The target is a bacterial TNase-like domain-containing protein.

Target sequence: MARKETVKKIVDGDTIETSVRKRPIRIEGIDTPEKGKPGYSEAKQALGKLLKGEKVTVTPVATDQYGRTVAKVKLGNALVNNLMKKHQKK

Starting nanobody, numbered sequentially along the chain: QVQLQESGGGLVQAGGSLRLSCAASGNISSLKTIGWYRQAPGKEREFVAGIVVDFLDYADSVKGRFTISRDNAKNTVYLQMNSLKPEDTAVYYCAARYPRIEPPYWGQGTQVTVSS

In silico complex, binder last:
Amino acid sequence: MARKETVKKIVDGDTIETSVRKRPIRIEGIDTPEKGKPGYSEAKQALGKLLKGEKVTVTPVATDQYGRTVAKVKLGNALVNNLMKKHQKK
Amino acid sequence: QVQLQESGGGLVQAGGSLRLSCAASGNISSLKTIGWYRQAPGKEREFVAGIVVDFLDYADSVKGRFTISRDNAKNTVYLQMNSLKPEDTAVYYCAARYPRIEPPYWGQGTQVTVSS
Repeated sequence: MARKETVKKIVDGDTIETSVRKRPIRIEGIDTPEKGKPGYSEAKQALGKLLKGEKVTVTPVATDQYGRTVAKVKLGNALVNNLMKKHQKK
Repeated sequence: QVQLQESGGGLVQAGGSLRLSCAASGNISSLKTIGWYRQAPGKEREFVAGIVVDFLDYADSVKGRFTISRDNAKNTVYLQMNSLKPEDTAVYYCAARYPRIEPPYWGQGTQVTVSS
């Protein structure tokens, strides 16, 4: 049985904090605009609509240069990066 | 709590089409997810297609053949099934979830039978 984690904070359009981990999770396969760039607020809001307060399955795949867990994140059956693809940087 | 009623199932020849409907007793725009699962004899229930907030998701086995849509005014979700195959034979269930609430609510199901 995969253990689910509750999403506590939307850091930006590709980064979340959960109830189980002390450091943010970088969602694998998405790369949304940085703060101050066009599309930032839209991507963050979209991820919030999907995940804020929800229980998600987190599958770690790497650690990035800043110590964040890079992970596949699923909401039910849906892989979140597939749902967020229209908010990718161009 | 939402109540779900499926309709539109039936017998169809391979290559044919059917449109399933799922009528909801409440406002479907307030749901986190609503969509379709199916269960063939001797198999586990599997995801087919769903609407997650404003986002659409499809199982790989039905992409390009099935289309999910909704009509918020009628509180109804549709599954348009084209190019049907015998392996699509199953009981199709509508399922919905409220935000942050588990488990989902299920309809009673509608039978789809695809003959060769």

Every structure and binding outcome described here comes from computation rather than experiment.

V52Y, placed in CDR2 of the starting design, appears inconsequential for predicted binding. The binder's V52 lies against target L50 and L83. Tyrosine keeps L83 and exchanges L50 for A78, while the binder's F55 picks up target A46. The larger ring seems to redistribute hydrophobic contact without a net benefit, and the starting sequence remains the working design.

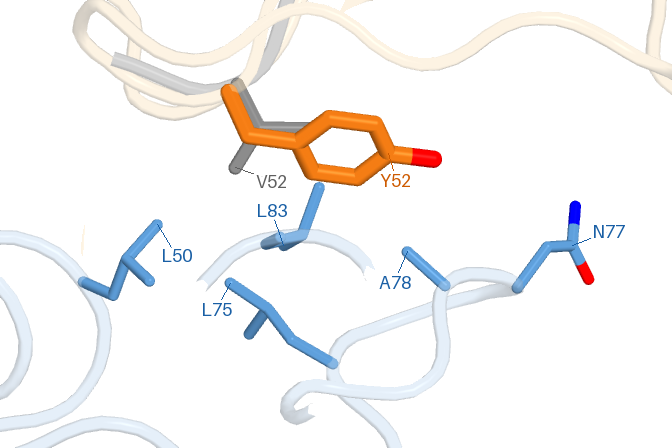
V52Y is shown with target L50, L75, N77, A78 and L83, with the old side chain in gray, the new one in orange and the target's residues in blue. Each close-up shows one of several predicted models, with close polar atoms joined by dashes; the text follows the consensus of the predictions, so the two can differ.

Carrying F55M, also in CDR2, the nanobody is predicted to bind about as well as the working design. Phenylalanine and methionine both rest on the helical target residues L50 and L83. A flexible nonpolar chain can apparently cover these leucines as adequately as a ring does. The edit is not kept.

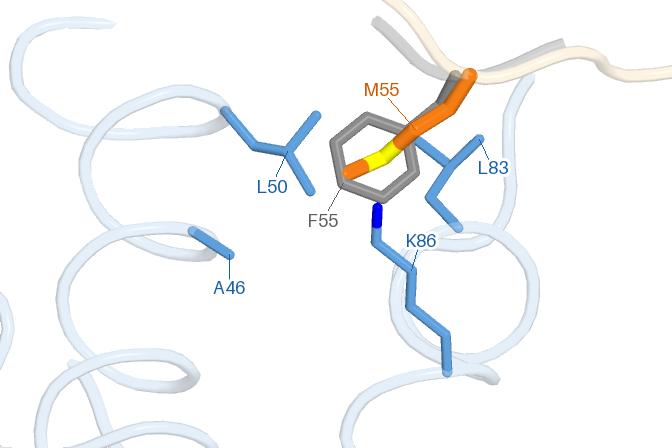
F55M is shown beside target A46, L50, L83 and K86.

Predicted binding with K32G/F55L worsens. In the working design, K32 in CDR1 donates hydrogen bonds to the backbone of target K49 and L50, lies against L50 and E54, and forms a salt bridge with E54. Glycine has no side chain to do any of this, and leucine offers less surface than the binder's F55. The candidate cannot be placed reliably on the target, and the effects of the two edits cannot be separated.

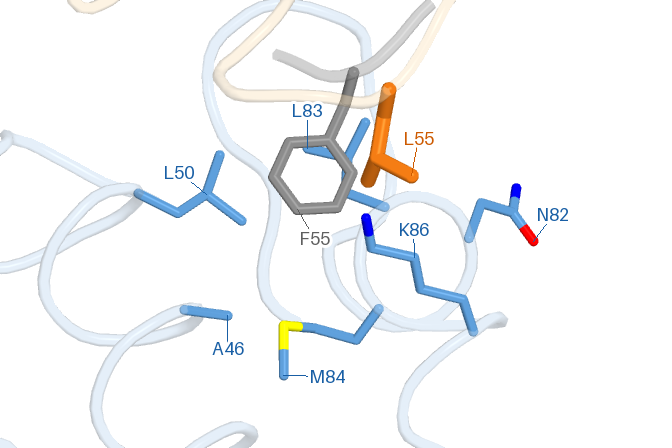
The F55L edit is shown with target A46, L50, N82, L83, M84 and K86.

With K32W alone, modelled binding to the target gets worse. No dependable complex emerges, so the tryptophan's contacts are unknown. It removes the positive charge that paired with target E54, and its bulky, rigid ring may be unable to reach the backbone carbonyls as lysine does. The binder's K32 stays.

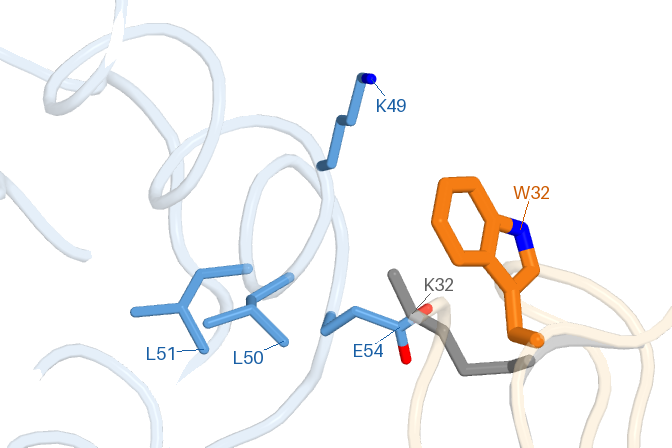
K32W is shown near target K49, L50, L51 and E54.

K32G/F55V, applied to the working design, is expected to yield a looser binder. Glycine again forfeits the lysine's hydrogen bonds and salt bridge, and valine is a short replacement for the ring that covered target L50 and L83. The binding mode is uncertain. Both glycine candidates fall behind, which suggests that binder position 32 needs a side chain, although each also alters position 55.

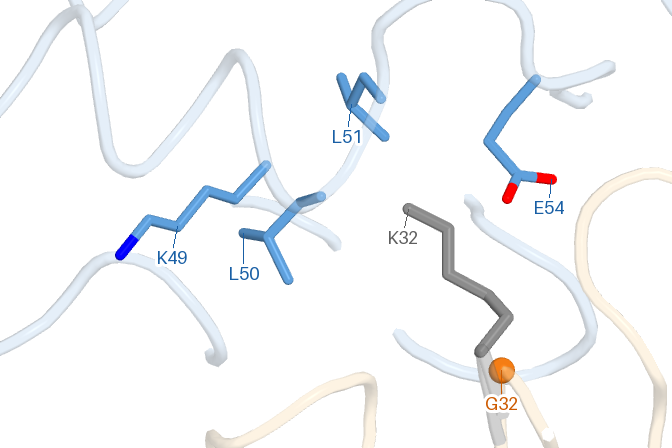
The K32G edit is shown with target K49, L50, L51 and E54.

The binder with P99H, in CDR3, is predicted to underperform the working design. Its original P99 only grazes target E54, yet the candidate has no well-defined position on the target. So marginal a contact does not explain the loss. Proline may instead shape the loop that presents the binder's R97, which forms a salt bridge with E54, and R100, which hydrogen-bonds to E54 through its backbone.

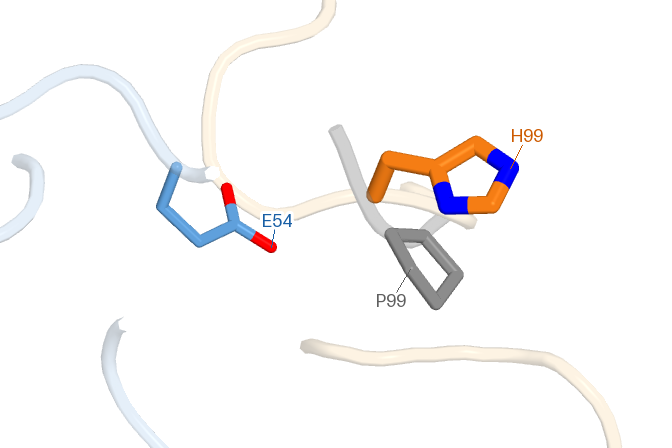
P99H is shown near target E54, with the variant laid onto the earlier design's pose.

K32L/V52I seems unfavorable to predicted binding. Leucine could preserve some nonpolar contact with target L50, but its side chain cannot supply the lysine's hydrogen bonds or charge. Isoleucine is a modest enlargement of the valine facing target L50 and L83. The loss of polar interactions is the likelier cause, but neither edit is tested alone and the modelled complex is too uncertain to settle the matter.

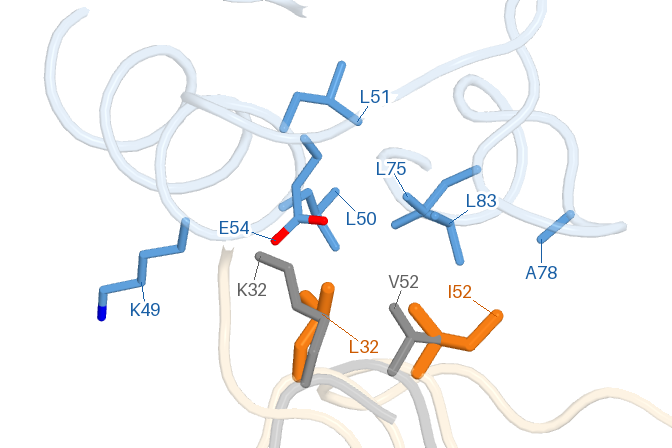
K32L/V52I is shown among target K49, L50, L51, E54, L75, A78 and L83.

Carrying V52N, the nanobody is probably a weaker binder than the working design, and the model finds no convincing way to dock it. The edit puts a polar amide where valine met target L50 and L83. Leucine side chains offer an amide no hydrogen-bonding partner, so burying it there is likely to be costly. This fits the earlier tolerance of tyrosine, whose ring supplies a broad nonpolar face.

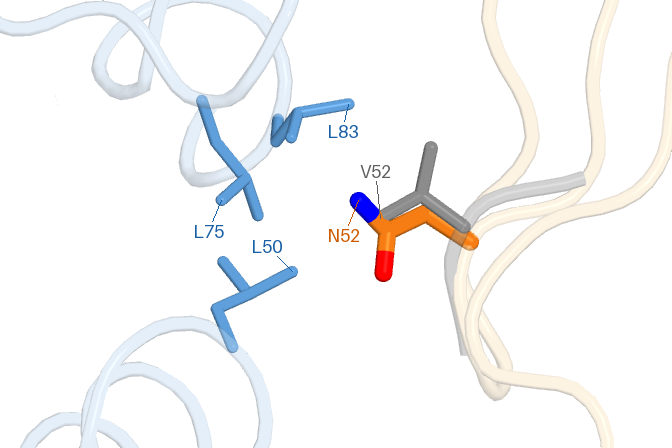
V52N is shown beside target L50, L75 and L83.

Predicted binding with D57Y, in CDR2, improves. The binder's aspartate makes only glancing contact with N77 and A78 in a target loop, whereas tyrosine settles against both. The gain plausibly comes from replacing a short, charged side chain with a ring large enough to cover the loop's surface. D57Y enters the working design.

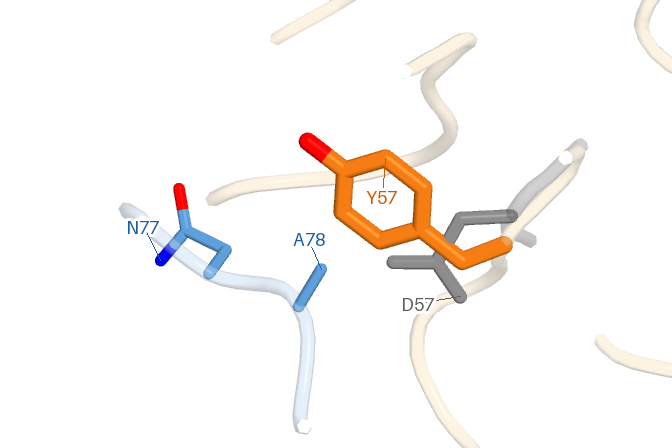
D57Y is shown with target N77 and A78.

With K32H/F55Y added, computed binding gets better. Histidine gives up the salt bridge to target E54 and the hydrogen bond to the K49 backbone, but it keeps the bond to the L50 backbone and lies against E54 and L75. Tyrosine at binder position 55 retains target L50 and L83, extends to K86 and forms a hydrogen bond with H87, which phenylalanine, lacking a hydroxyl, cannot make.

Elsewhere, the binder's V52 contacts target L50 in place of L83, its framework Y37 loses a hydrogen bond to target N77, and its E102 loses a salt bridge to target K4. Neither edit can be credited alone, but a lysine at position 32 is evidently dispensable in this combination. Histidine may succeed because it is compact and can still donate a hydrogen bond. Both edits are carried forward.

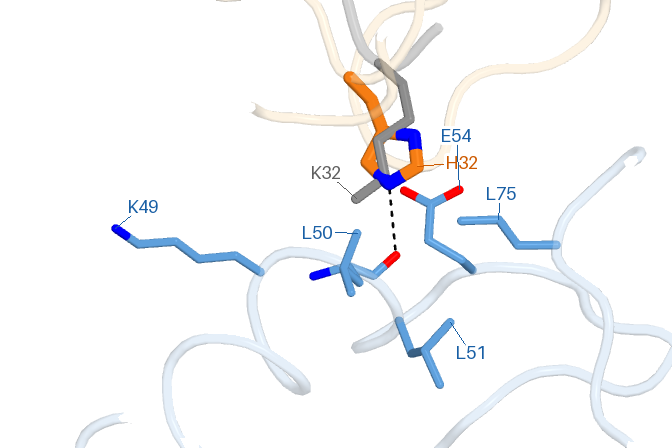
The K32H edit is shown with target K49, L50, L51, E54 and L75.

R97P/R100M, applied to CDR3, is predicted to yield a far looser binder, with no reliable placement on the target. In the working design, R97 provides the remaining salt bridge to target E54, while R100 lies against target G53 and hydrogen-bonds to E54 through its own backbone. Methionine could in principle keep that backbone bond, but proline removes the salt bridge and may distort the loop. The individual contributions are unresolved, and both arginines are retained.

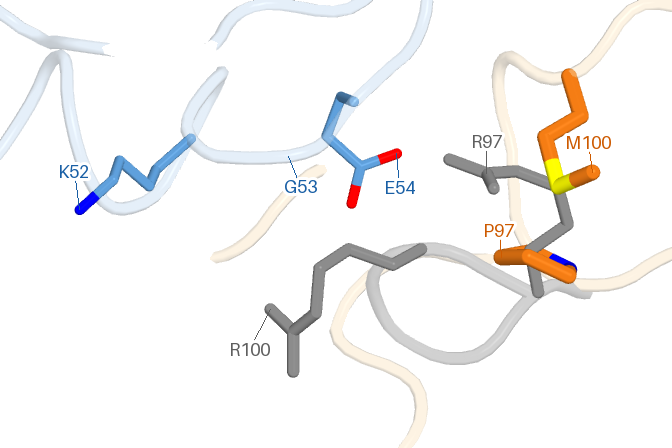
R97P/R100M is shown near target K52, G53 and E54, with the variant laid onto the earlier design's pose.

The binder with V52S/Y57K is expected to underperform the working design by a wide margin. Serine replaces the valine touching target L50 with a small polar group. Lysine replaces a tyrosine that, in the working design, covers target N77 and A78 and hydrogen-bonds to the N77 backbone. No trustworthy complex is obtained. Either edit could be responsible, though the result agrees with the earlier signs that both positions favor side chains with a substantial nonpolar face.

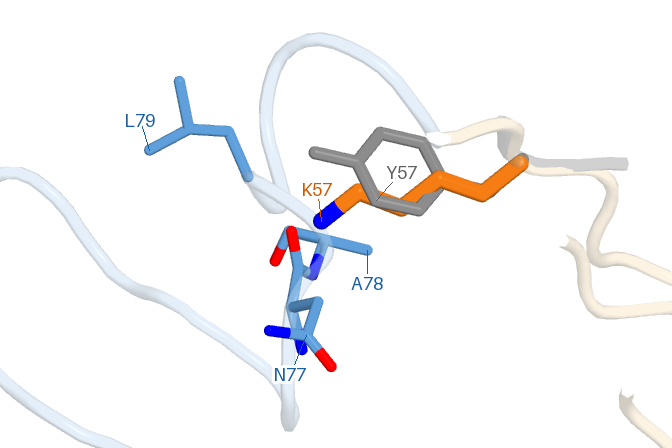
The Y57K edit is shown near target N77, A78 and L79, with the variant laid onto the earlier design's pose.

V52Y, placed in the current working design, appears highly favorable to predicted binding. Valine contacts only target L50, whereas tyrosine spans L75, A78 and L83. The surrounding interface also adjusts. The binder's Y37 regains its hydrogen bond to target N77, Y55 fits more closely against H87, and Y57 shifts away from N77 and hydrogen-bonds to the backbone of L79.

The same edit made no appreciable difference in the starting design. Its value therefore seems to depend on one or more of the binder's H32, Y55 and Y57, perhaps because the CDR2 tyrosines now fit the hydrophobic surface as a group. V52Y joins the working design.

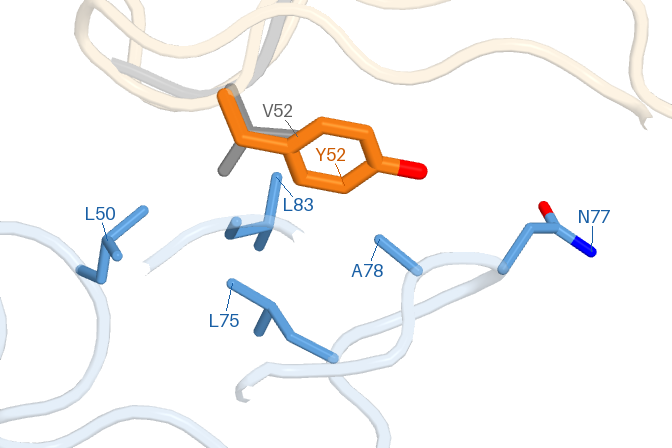
V52Y is shown with target L50, L75, N77, A78 and L83.

Carrying V53N, in CDR2, the nanobody is predicted to be a much weaker binder than the working design. Valine sits against target K49 and L50, and asparagine scarcely reaches either. The binder's Y55 also loses its close fit against target H87, and Y57 loses its hydrogen bond to the L79 backbone. A small hydrophobic residue here probably suits the leucine and the aliphatic stem of the lysine, and helps to seat the rest of CDR2. V53 is retained.

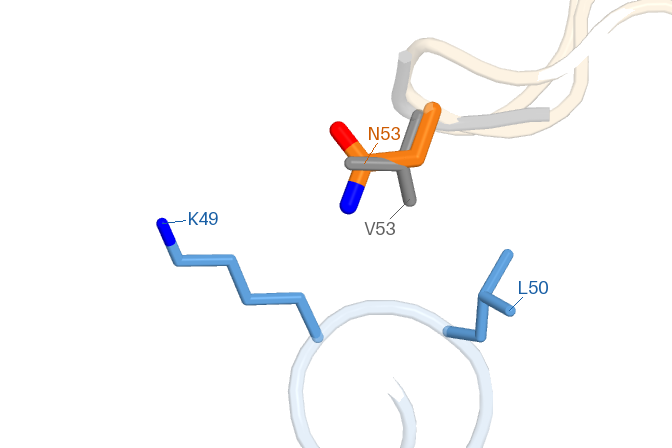
V53N is shown beside target K49 and L50.

Modelled binding with Y55T worsens. The binder's tyrosine bridges target A46, L50, L83, K86 and H87 and hydrogen-bonds to H87, while threonine reaches only L83. The binder's Y57 again loses its bond to the target L79 backbone. Threonine has a hydroxyl too, but is presumably too short to deliver it to H87 or to cover the surface between these helical residues. Y55 stays.

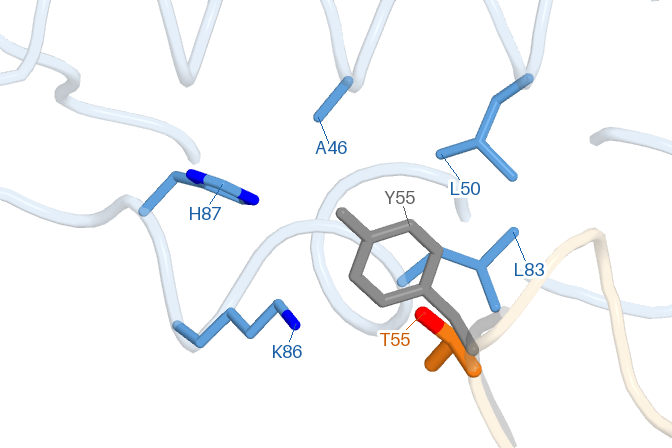
Y55T is shown with target A46, L50, L83, K86 and H87.

With H32K/P99N, predicted binding gets much worse, and the position of the binder becomes uncertain. The first edit restores the starting lysine in place of a histidine that bonds to the target L50 backbone and touches E54 and L75. The second removes the proline that brushes target E54. Lysine was workable in the starting design and P99H was harmful alone, so a disturbed CDR3 is a reasonable explanation, although lysine may also fit the altered interface poorly. Neither edit is kept.

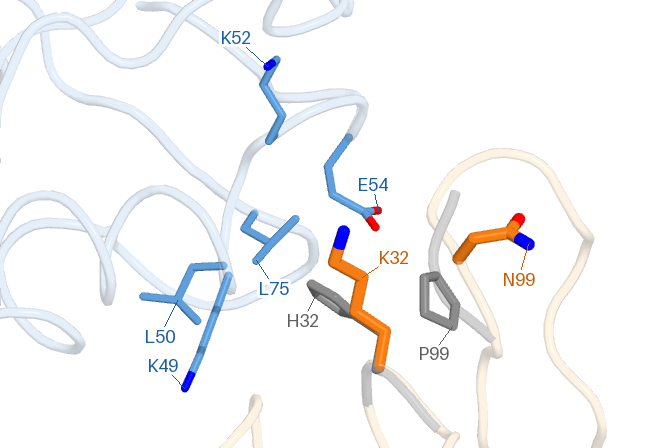
H32K/P99N is shown near target K49, L50, K52, E54 and L75, with the variant laid onto the earlier design's pose.

The best design overall carries K32H/V52Y/F55Y/D57Y. It is predicted to bind far better than the starting nanobody, and its interface is modelled with confidence.

Final sequence: QVQLQESGGGLVQAGGSLRLSCAASGNISSLHTIGWYRQAPGKEREFVAGIYVDYLYYADSVKGRFTISRDNAKNTVYLQMNSLKPEDTAVYYCAARYPRIEPPYWGQGTQVTVSS

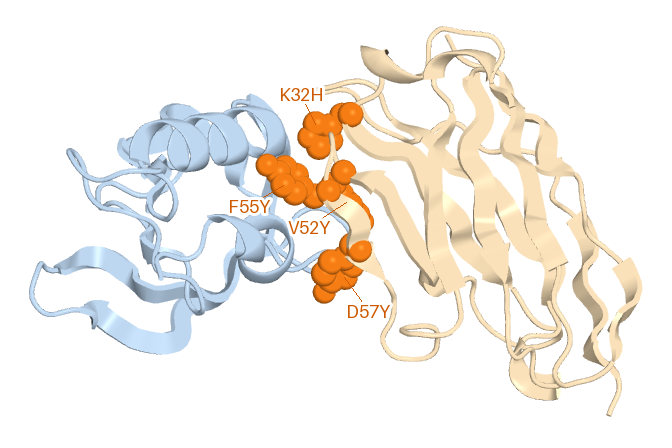
The final complex is shown with the target in pale blue, the binder in pale orange and the side chains that differ from the start as orange spheres.

For this target, the predictions favor aromatic coverage of the hydrophobic surface around L50, L75, A78 and L83, with hydrogen bonds at its edges. CDR2 supplies most of this. Tyrosine at binder position 52 covers target L75, A78 and L83, though it helps only in the company of the other retained edits. Tyrosine at 55 reaches from target A46 and L50 to H87, and tyrosine at 57 rests on target A78, N82 and L83 while bonding to the L79 backbone. Position 53 is best left as a small hydrophobic residue against target K49 and L50.

Around this patch, the predictions favor a hydrogen-bond donor at binder position 32 that can reach the target L50 backbone, with histidine serving in the best design. They also favor keeping R97, P99 and R100 in CDR3, opposite target G53 and E54. The binder's framework Y37 and F47 meet target N77 but are untested. The changes to avoid are small polar residues at 52, 53 or 55, tryptophan at 32 and replacement of P99. Glycine or leucine at 32, lysine at 57 and loss of the CDR3 arginines are also disfavored, on the weaker evidence of paired edits.